The target is NADH dehydrogenase [ubiquinone] 1 beta subcomplex subunit 7 from Dictyostelium discoideum.

Target sequence: MTGHAPESTFNADGSRKMIATQQQCEDKNLPLSFRDYCAHLLIPLNDCRVSTYYAPWKCMDEKHAYEGCQYDEYLYRKIKKSEQDEAERIKREVVIEKENPKDRPYEEIKLS

Starting nanobody, numbered sequentially along the chain: EVQLVESGGGLVQAGGSLRLSCAASGFTFSNGAADWYRQAPGKQRVVVASISTSGRTIYSNSVKGRFTISRDNAKNTVYLQMNSLKPEDTAVYYCAAIMMDFEGFEFFDYWGQGTQVTVSS

In silico complex, binder last:
């Protein structure tokens, strides 16, 4: 039905962009757990489902837009989690080296 | 049953290029998403590139600008073009198929056996 590509859910800096407003979510009685970065696509999907009496073959464009956003969110979170875990591992390795010099690579011996 | 077969790995000199392929059966990449993961010796398996159902791509900072994920729906195959390879890119590379559970909106990752990439200095 929409026929248009949805607005990007990413800000220019790569962070997630919240498009749905609090008022839009409240006006549609959207549960708090569904007020995420894809809420702006869930609202028209729900409106379409109501207007078509929940016919399972209807609202496919709206459904695909919403599902695509959920895929984007899942993939984004996986890569960000992976980057955060690597950063924490590097930070932990630095702390261990400072507190336990005997565990340092032999390369340090050369510097002392 | 979802089955993924990676290929295209091998030994390459630093600065070189490789193209990995991931052919799927029991899953259609046009209906889902795909990742490439890698696991270096002694490290955890990490995601390096993703392609969404819409074709949107996301890369880890370690490979951004050097690796390109792409999809050929006619061949039901996902690719990872790896350029400007470095010794630290040495790892087993795994393709993953990502499927959403329609009823629960939950995601499931399925992955193959992996293909070894070794970058010598």
């Amino acid at each position: 039905m929409t026929g248009h590509a949805p607005e990007s859910t990413f800000n220019a800096d790569g962070s997630r962009k919240m498009i749905a407003t609090q008022q839009q979510c409240e006006d549609k009685n959207l549960p708090l757990s569904f007020r995420d970065y894809c809420a702006h696509l869930l609202i028209p999907l729900n409106d379409c489902r109501v207007s078509t009496y929940y016919a399972p073959w209807k609202c496919m464009d709206e459904k695909h837009a919403y599902e695509g956003c959920q895929y984007d969110e899942y993939l984004y979170r996986k890569i960000k989690k992976s980057e955060q875990d690597e950063a924490e591992r590097i930070k932990r390795e630095v702390v261990i080296e400072k507190e336990n010099p005997k565990d340092r690579p032999y390369e340090e011996i050369k510097l002392s | 049953e979802v089955q993924l077969v990676e290929s295209g790995g091998g030994l390459v000199q630093a600065g070189g290029s490789l193209r990995l392929s991931c052919a799927a059966s029991g899953f259609t990449f046009s209906n889902g998403a795909a990742d490439w993961y890698r696991q270096a010796p002694g490290k955890q398996r990490v995601v390096v590139a993703s392609i969404s159902t819409s074709g949107r791509t996301i890369y880890s900072n370690s490979v951004k600008g050097r690796f390109t994920i792409s999809r050929d729906n006619a061949k039901n195959t996902v690719y990872l073009q790896m350029n400007s390879l470095k010794p630290e890119d040495t790892a087993v590379y795994y393709c993953a198929a990502i499927m959403m559970d329609f009823e629960g909106f939950e995601f499931f990752d399925y992955w193959g056996q992996g293909t070894q990439v070794t970058v010598s200095s």

Every structure and binding outcome here is computed, and none has been measured.

The first variant combines Asn31Met in CDR1 with Ser52His and Ile58Tyr in CDR2. In the starting binder, Asn31 grazes target Tyr71, Ser52 hydrogen-bonds to target Asp72, and Ile58 lies against target Leu75, Tyr76 and Ile79. The variant comes out far behind in the prediction, so the starting design remains the incumbent, the best design so far. No reliable binding arrangement emerges. The two new rings may crowd the CDR2 contacts, but no single mutation can be blamed.

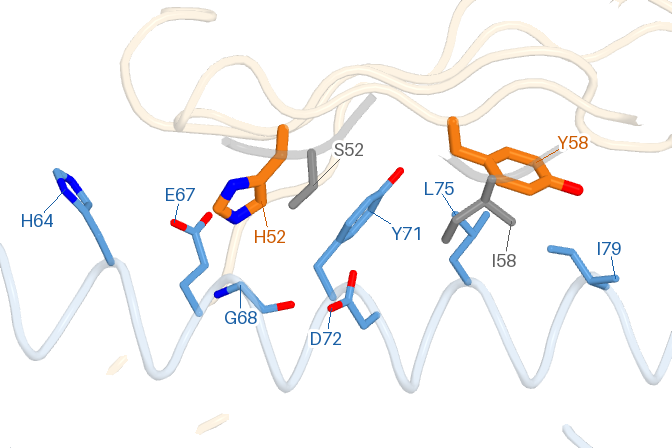
Ser52His and Ile58Tyr, with old side chains in gray and new ones in orange, near target Tyr71, Asp72, Leu75 and Ile79 in blue. Only one of the repeated predictions is pictured each time, with dashes for its possible hydrogen bonds; only those that persist from model to model count as bonds in the text.

The second variant pairs Thr53Pro with Ile58Leu. Binder Thr53 rests on target Tyr71, while Ile58 covers the hydrophobic patch around target Leu75. The pair is slightly superior by the score and becomes the incumbent. Pro53 keeps the Tyr71 contact, and Leu58 retains target Leu75 and Tyr76 while exchanging Ile79 for Phe10. Binder Ser52 loses its hydrogen bond. A better nonpolar fit may outweigh that loss, although the two mutations cannot be judged separately.

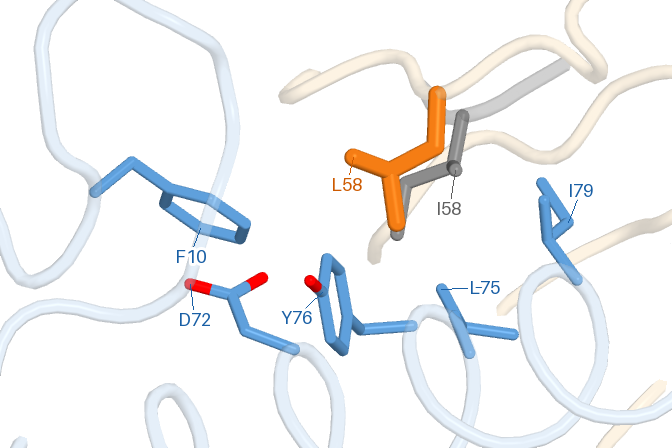
Ile58Leu among target Phe10, Leu75, Tyr76 and Ile79.

Phe105Tyr adds a hydroxyl to a CDR3 ring that leans on target Tyr66. Predicted binding is essentially unchanged, and the incumbent stays. The tyrosine meets the same partner, suggesting that either ring serves here. Elsewhere, the salt bridge between binder Arg56 and target Asp72 disappears with no evident net cost.

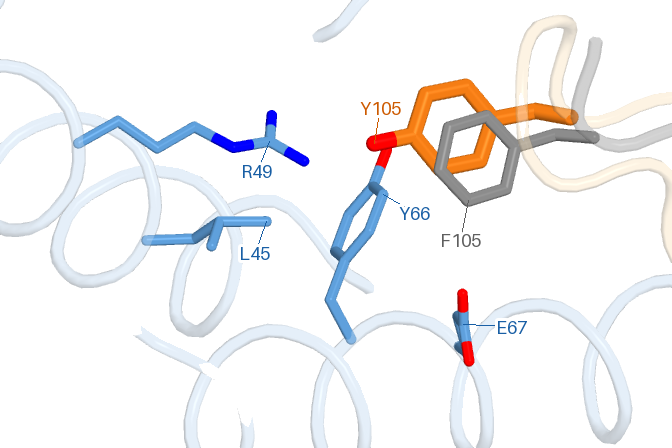
Phe105Tyr beside target Leu45, Arg49, Tyr66 and Glu67.

Met100Asn and Phe107Ile also alter CDR3. Met100 lies along target Glu67 and Tyr71 and makes a backbone hydrogen bond with the latter, while Phe107 contacts target Gln70, Tyr71 and Tyr74. Together the mutations are predicted to weaken binding greatly, and both are discarded. The binder can no longer be placed with confidence. Asparagine is shorter and more polar than methionine, and isoleucine lacks a flat aromatic face, so the pair probably removes much of the cover over the target's tyrosines.

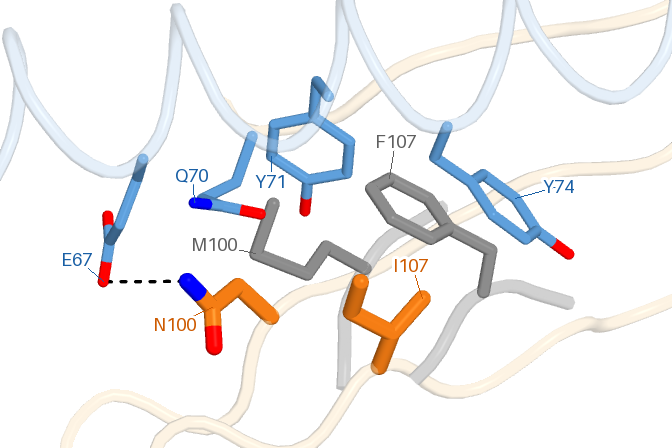
Met100Asn and Phe107Ile with target Glu67, Gln70, Tyr71 and Tyr74.

Ala33Asn changes a CDR1 residue nestled against target Tyr71 and Leu75. By the score this variant is far inferior, and alanine is retained. The prediction offers no trustworthy complex to inspect, but here a single mutation is responsible. A methyl group suits a tight nonpolar site, whereas an amide needs more room and hydrogen-bond partners that this site probably cannot supply.

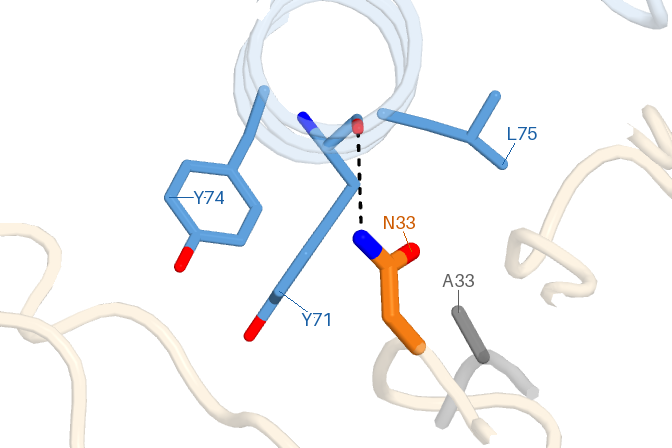
Ala33Asn next to target Tyr71, Tyr74 and Leu75.

The next variant carries Gly32Tyr, Asp35Tyr and Leu58Val. In the incumbent, Gly32 only brushes target Tyr71, Asp35 forms a salt bridge with target Lys78, and Leu58 touches target Phe10, Leu75 and Tyr76. The prediction puts the variant far behind, and it is dropped. Its position on the target is uncertain. Loss of the charge pair, crowding by the new tyrosines and the shorter reach of valine are all plausible causes.

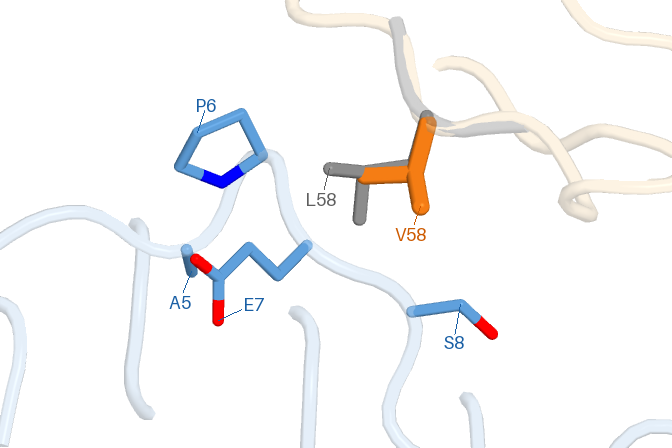
Leu58Val, with the old binder superimposed on the new pose, near target Ala5, Pro6, Glu7 and Ser8.

Ser52Phe, Leu58Ala and Met100Ile are then tried together. Ser52 at this stage makes only glancing contact with target Asp72 and Leu75, Leu58 occupies the hydrophobic patch, and Met100 spans target Glu67 and Tyr71. Binding is predicted to weaken sharply, leaving the incumbent in place. Again no dependable complex results. A large ring may not fit at position 52, alanine gives up nonpolar surface, and a branched isoleucine may be unable to follow methionine's path.

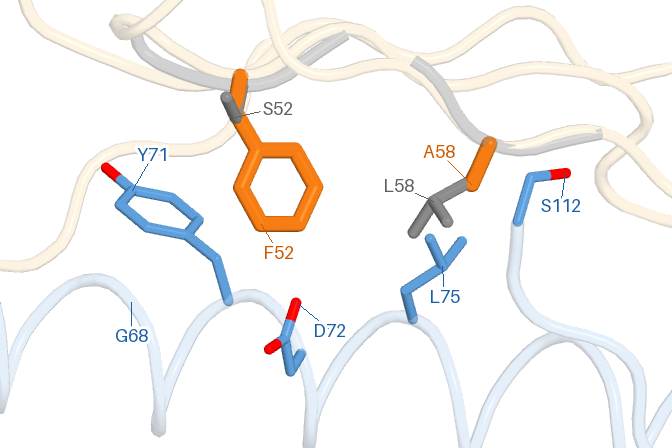
Leu58Ala and Ser52Phe, with the old binder overlaid on the new pose, near target Gly68, Tyr71, Asp72 and Leu75.

Arg56Leu replaces a CDR2 arginine that lies against target Phe10 and forms a salt bridge with target Asp72. This mutation is predicted to strengthen binding, and it joins the incumbent. Leu56 contacts both Phe10 and Asp72, and binder Ser52 regains its hydrogen bond to Asp72, while binder Phe102 leaves target Lys63. Leucine may be the better neighbor for the phenyl ring, with serine still giving the carboxylate a polar partner. A salt bridge can be worth less than it appears, since both charges must shed water to form it.

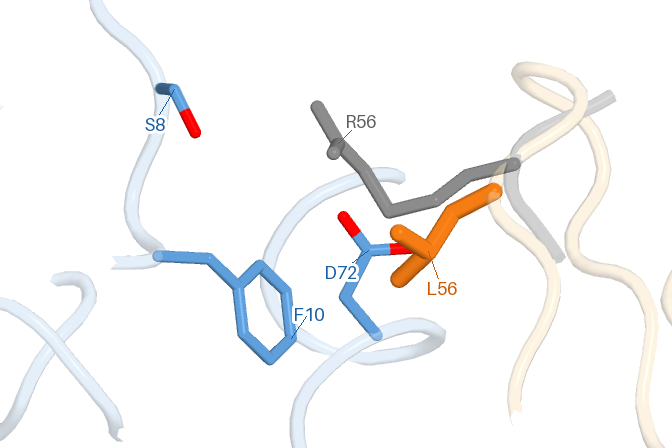
Arg56Leu with target Ser8, Phe10 and Asp72.

Pro53Ile is now combined with Phe105Tyr. The old residues rest on target Tyr71 and Tyr66, respectively. The variant comes out level in the prediction and is not adopted. Each new side chain keeps its predecessor's partner. Binder Lys43, Phe102 and Asp109 gain packing against target Arg89, Lys63 and Tyr74, respectively, but binder Tyr37 loses its hydrogen bond to target Lys78. These shifts may offset one another or simply matter little.

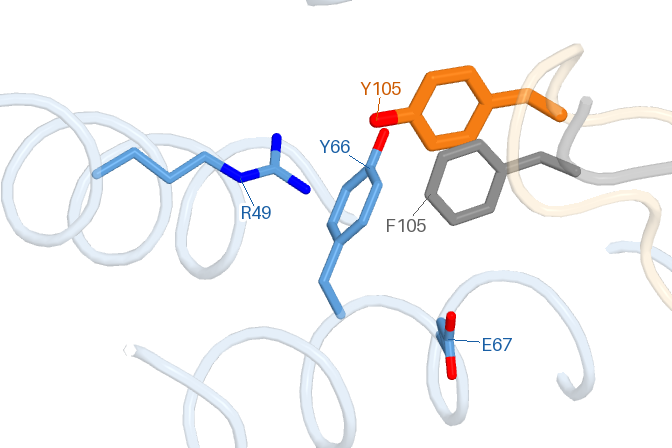
Phe105Tyr near target Arg49, Tyr66 and Glu67.

Thr28Ile alters a CDR1 position with no consistent contact with the target. The score scarcely distinguishes it from the incumbent, which stands. Isoleucine finds no steady partner either, the likely reason for the tie. Binder Lys43, in the framework, picks up contact with target Arg89 and a salt bridge with target Glu93, without apparent benefit.

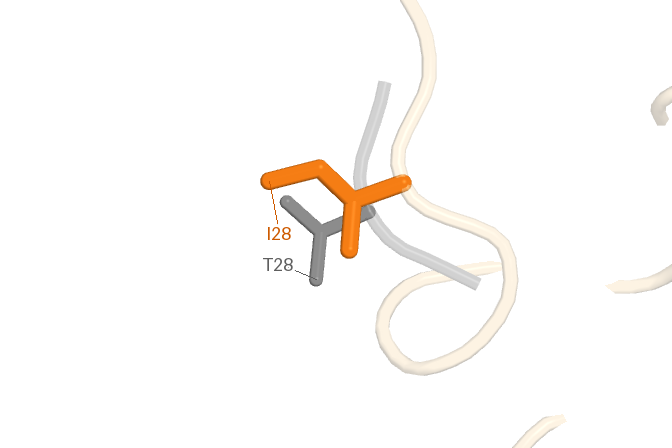
Thr28Ile, with no target residue near enough to be drawn.

Another variant brings together Gly32Ala, Ile98Val and Met99Phe. Gly32 and Met99 only skim target Tyr71, whereas Ile98 sits against target Tyr74. The combination is inferior by the score and is set aside. All three replacements keep much the same contacts. Binder Asn31 gains a backbone hydrogen bond with Tyr71 and binder Phe102 returns to target Lys63, but binder Asp109 loses its hydrogen bond to Tyr74. A looser fit around Tyr74 is possible, though the contacts do not settle the cause.

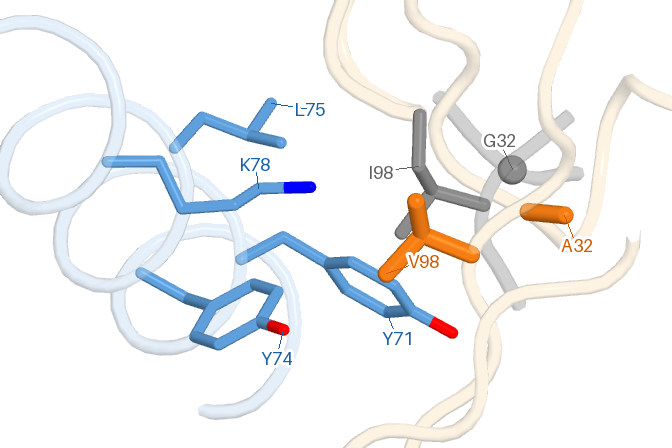
Ile98Val and Gly32Ala with target Tyr71, Tyr74, Leu75 and Lys78.

Asn31Asp is tested alongside Pro53Ile and Phe105Tyr. Asn31 lies at the fringe of target Tyr71, Pro53 rests on that residue, and Phe105 meets target Tyr66. This variant comes out behind in the prediction, and the incumbent is kept. Those contacts persist, and Tyr105 also reaches target Phe34. Among other shifts, binder Tyr37 loses its bond to target Lys78, and binder Glu88 approaches the like-charged target Glu108. Because the other two mutations were neutral together, Asn31Asp is the likely liability, perhaps because it adds negative charge near a target helix bearing Glu67 and Asp72.

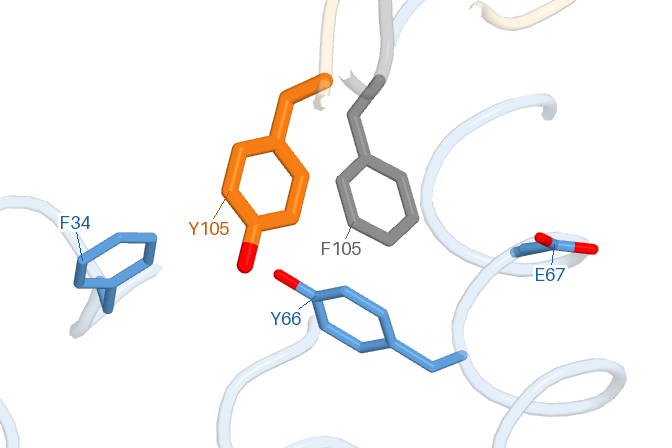
Phe105Tyr beside target Phe34, Tyr66 and Glu67.

Thr28Ala comes with Ser54Tyr. Thr28 has no regular partner, and Ser54 only just reaches target Asp72. Predicted binding stays about the same, so neither is carried forward. Ala28 remains unengaged, while Tyr54 settles against target Gly68. The framework gains contacts with target Ser82, Arg89 and Glu93, but binder Ser52 loses its hydrogen bond to Asp72, which may cancel any gain.

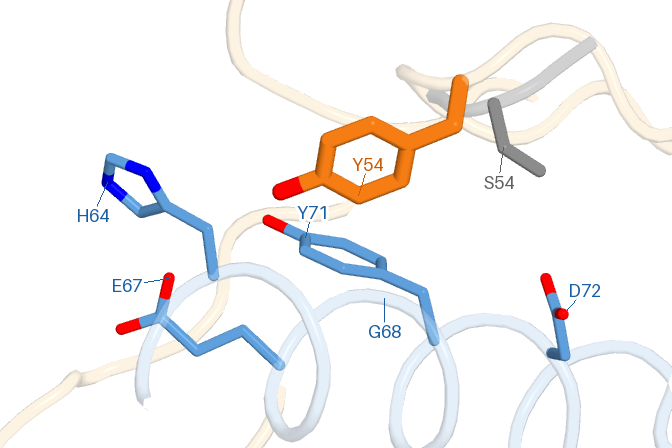
Ser54Tyr near target Glu67, Gly68, Tyr71 and Asp72.

Gly32Ala and Met99Phe return, this time without Ile98Val. Both old residues are marginal neighbors of target Tyr71. The pair ties with the incumbent by the score and is not retained. The new residues are just as marginal, and binder Asp109 again loses its hydrogen bond to target Tyr74. That loss alone therefore seems not to explain the earlier triple mutant's decline, which points instead to Ile98Val in that combination.

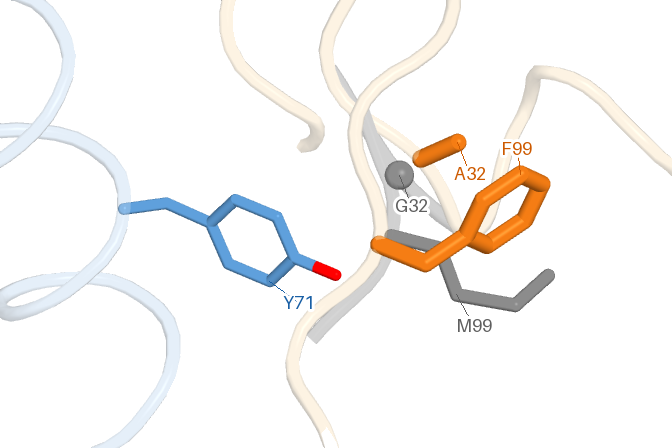
Gly32Ala and Met99Phe with target Tyr71.

Ser54Arg, Ile98Val and Asp109Glu make up the next variant. Ser54 lightly touches target Asp72, Ile98 abuts target Tyr74, and Asp109 both hydrogen-bonds to Tyr74 and forms a salt bridge with target Lys78. The variant comes out slightly ahead in the prediction, and all three mutations enter the incumbent. Arg54 lies across target Gly68 and Cys69 and forms a salt bridge with Asp72, while Val98 and Glu109 preserve the earlier interactions. The arginine is a plausible source of the gain, but it is never tested alone. Valine may be tolerated in this setting, or its cost may be covered by its companions.

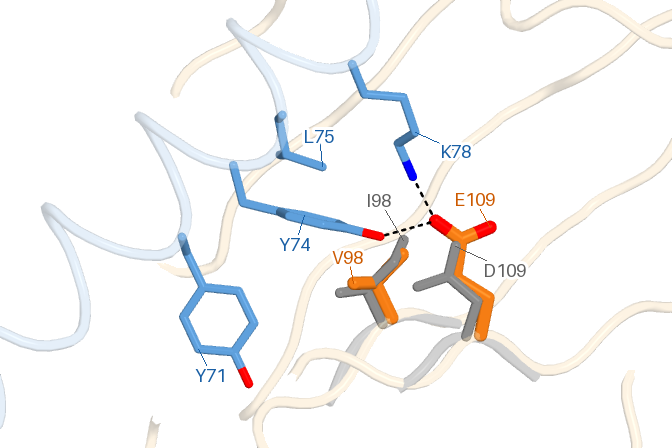
Ile98Val and Asp109Glu among target Tyr71, Tyr74, Leu75 and Lys78.

Glu109Tyr replaces the carboxylate that links target Tyr74 and Lys78. The prediction shows no appreciable change, and glutamate stays. Tyr109 hydrogen-bonds to both target residues and rests its ring on Tyr74. The salt bridge is gone, as are the bond from binder Tyr37 to Lys78 and the contact of binder Val98 with Tyr74, while binder Gln44 and Arg54 gain contacts with target Arg89 and Pro6, respectively. The new interactions appear roughly to repay the lost ones.

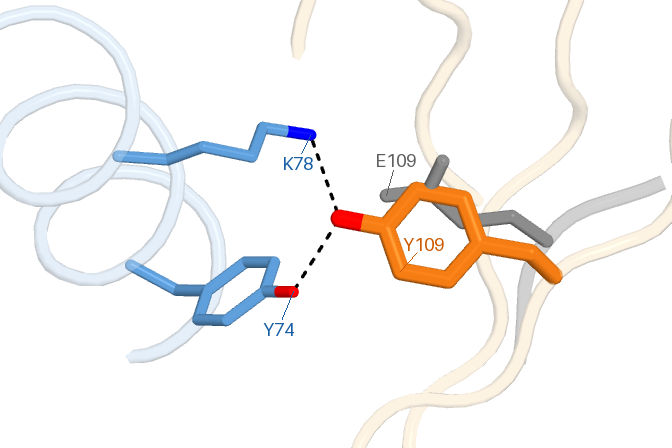
Glu109Tyr with target Tyr74 and Lys78.

The best design overall carries Thr53Pro, Ser54Arg, Arg56Leu, Ile58Leu, Ile98Val and Asp109Glu. It is far superior to the starting nanobody by the score, and its interface is predicted with moderate confidence.

Final sequence: EVQLVESGGGLVQAGGSLRLSCAASGFTFSNGAADWYRQAPGKQRVVVASISPRGLTLYSNSVKGRFTISRDNAKNTVYLQMNSLKPEDTAVYYCAAVMMDFEGFEFFEYWGQGTQVTVSS

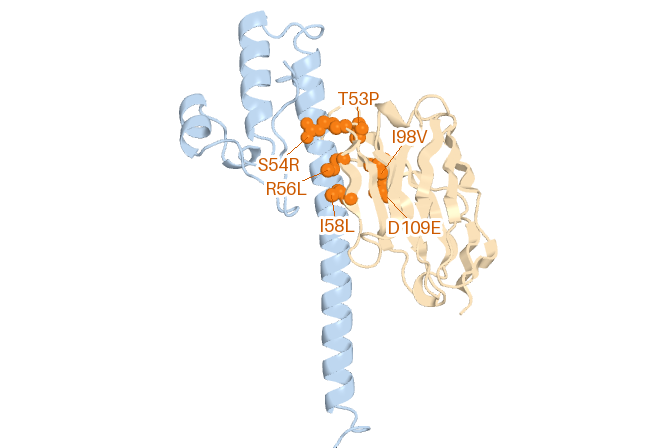
The final complex, with the target in pale blue, the binder in pale orange and the side chains that differ from the start as orange spheres.

The predictions favor a binder that covers the helical face formed by target Tyr71, Tyr74, Leu75 and Tyr76 with well-fitted nonpolar side chains. On the binder, this means a small alanine at 33, leucine at 58 and, on evidence from combined mutations, methionine at 100 and phenylalanine at 107. Proline or isoleucine serves at 53. The clearest single gain comes from leucine in place of arginine at 56, beside target Phe10.

Around this core, the favored design gives the target's charges polar partners. Binder Ser52 and Arg54 engage target Asp72, while binder Asp35, Tyr37 and Glu109 engage target Lys78, with a hydrogen-bonding tyrosine about as good at 109. The changes tried at binder position 28, and tyrosine at 105, offer little. The predictions disfavor a larger polar residue at 33 and probably a negative charge at 31. Bulky rings at 32, 35, 52 or 58 and shortened side chains at 58 also call for caution, although they appear only in combinations that fall far behind.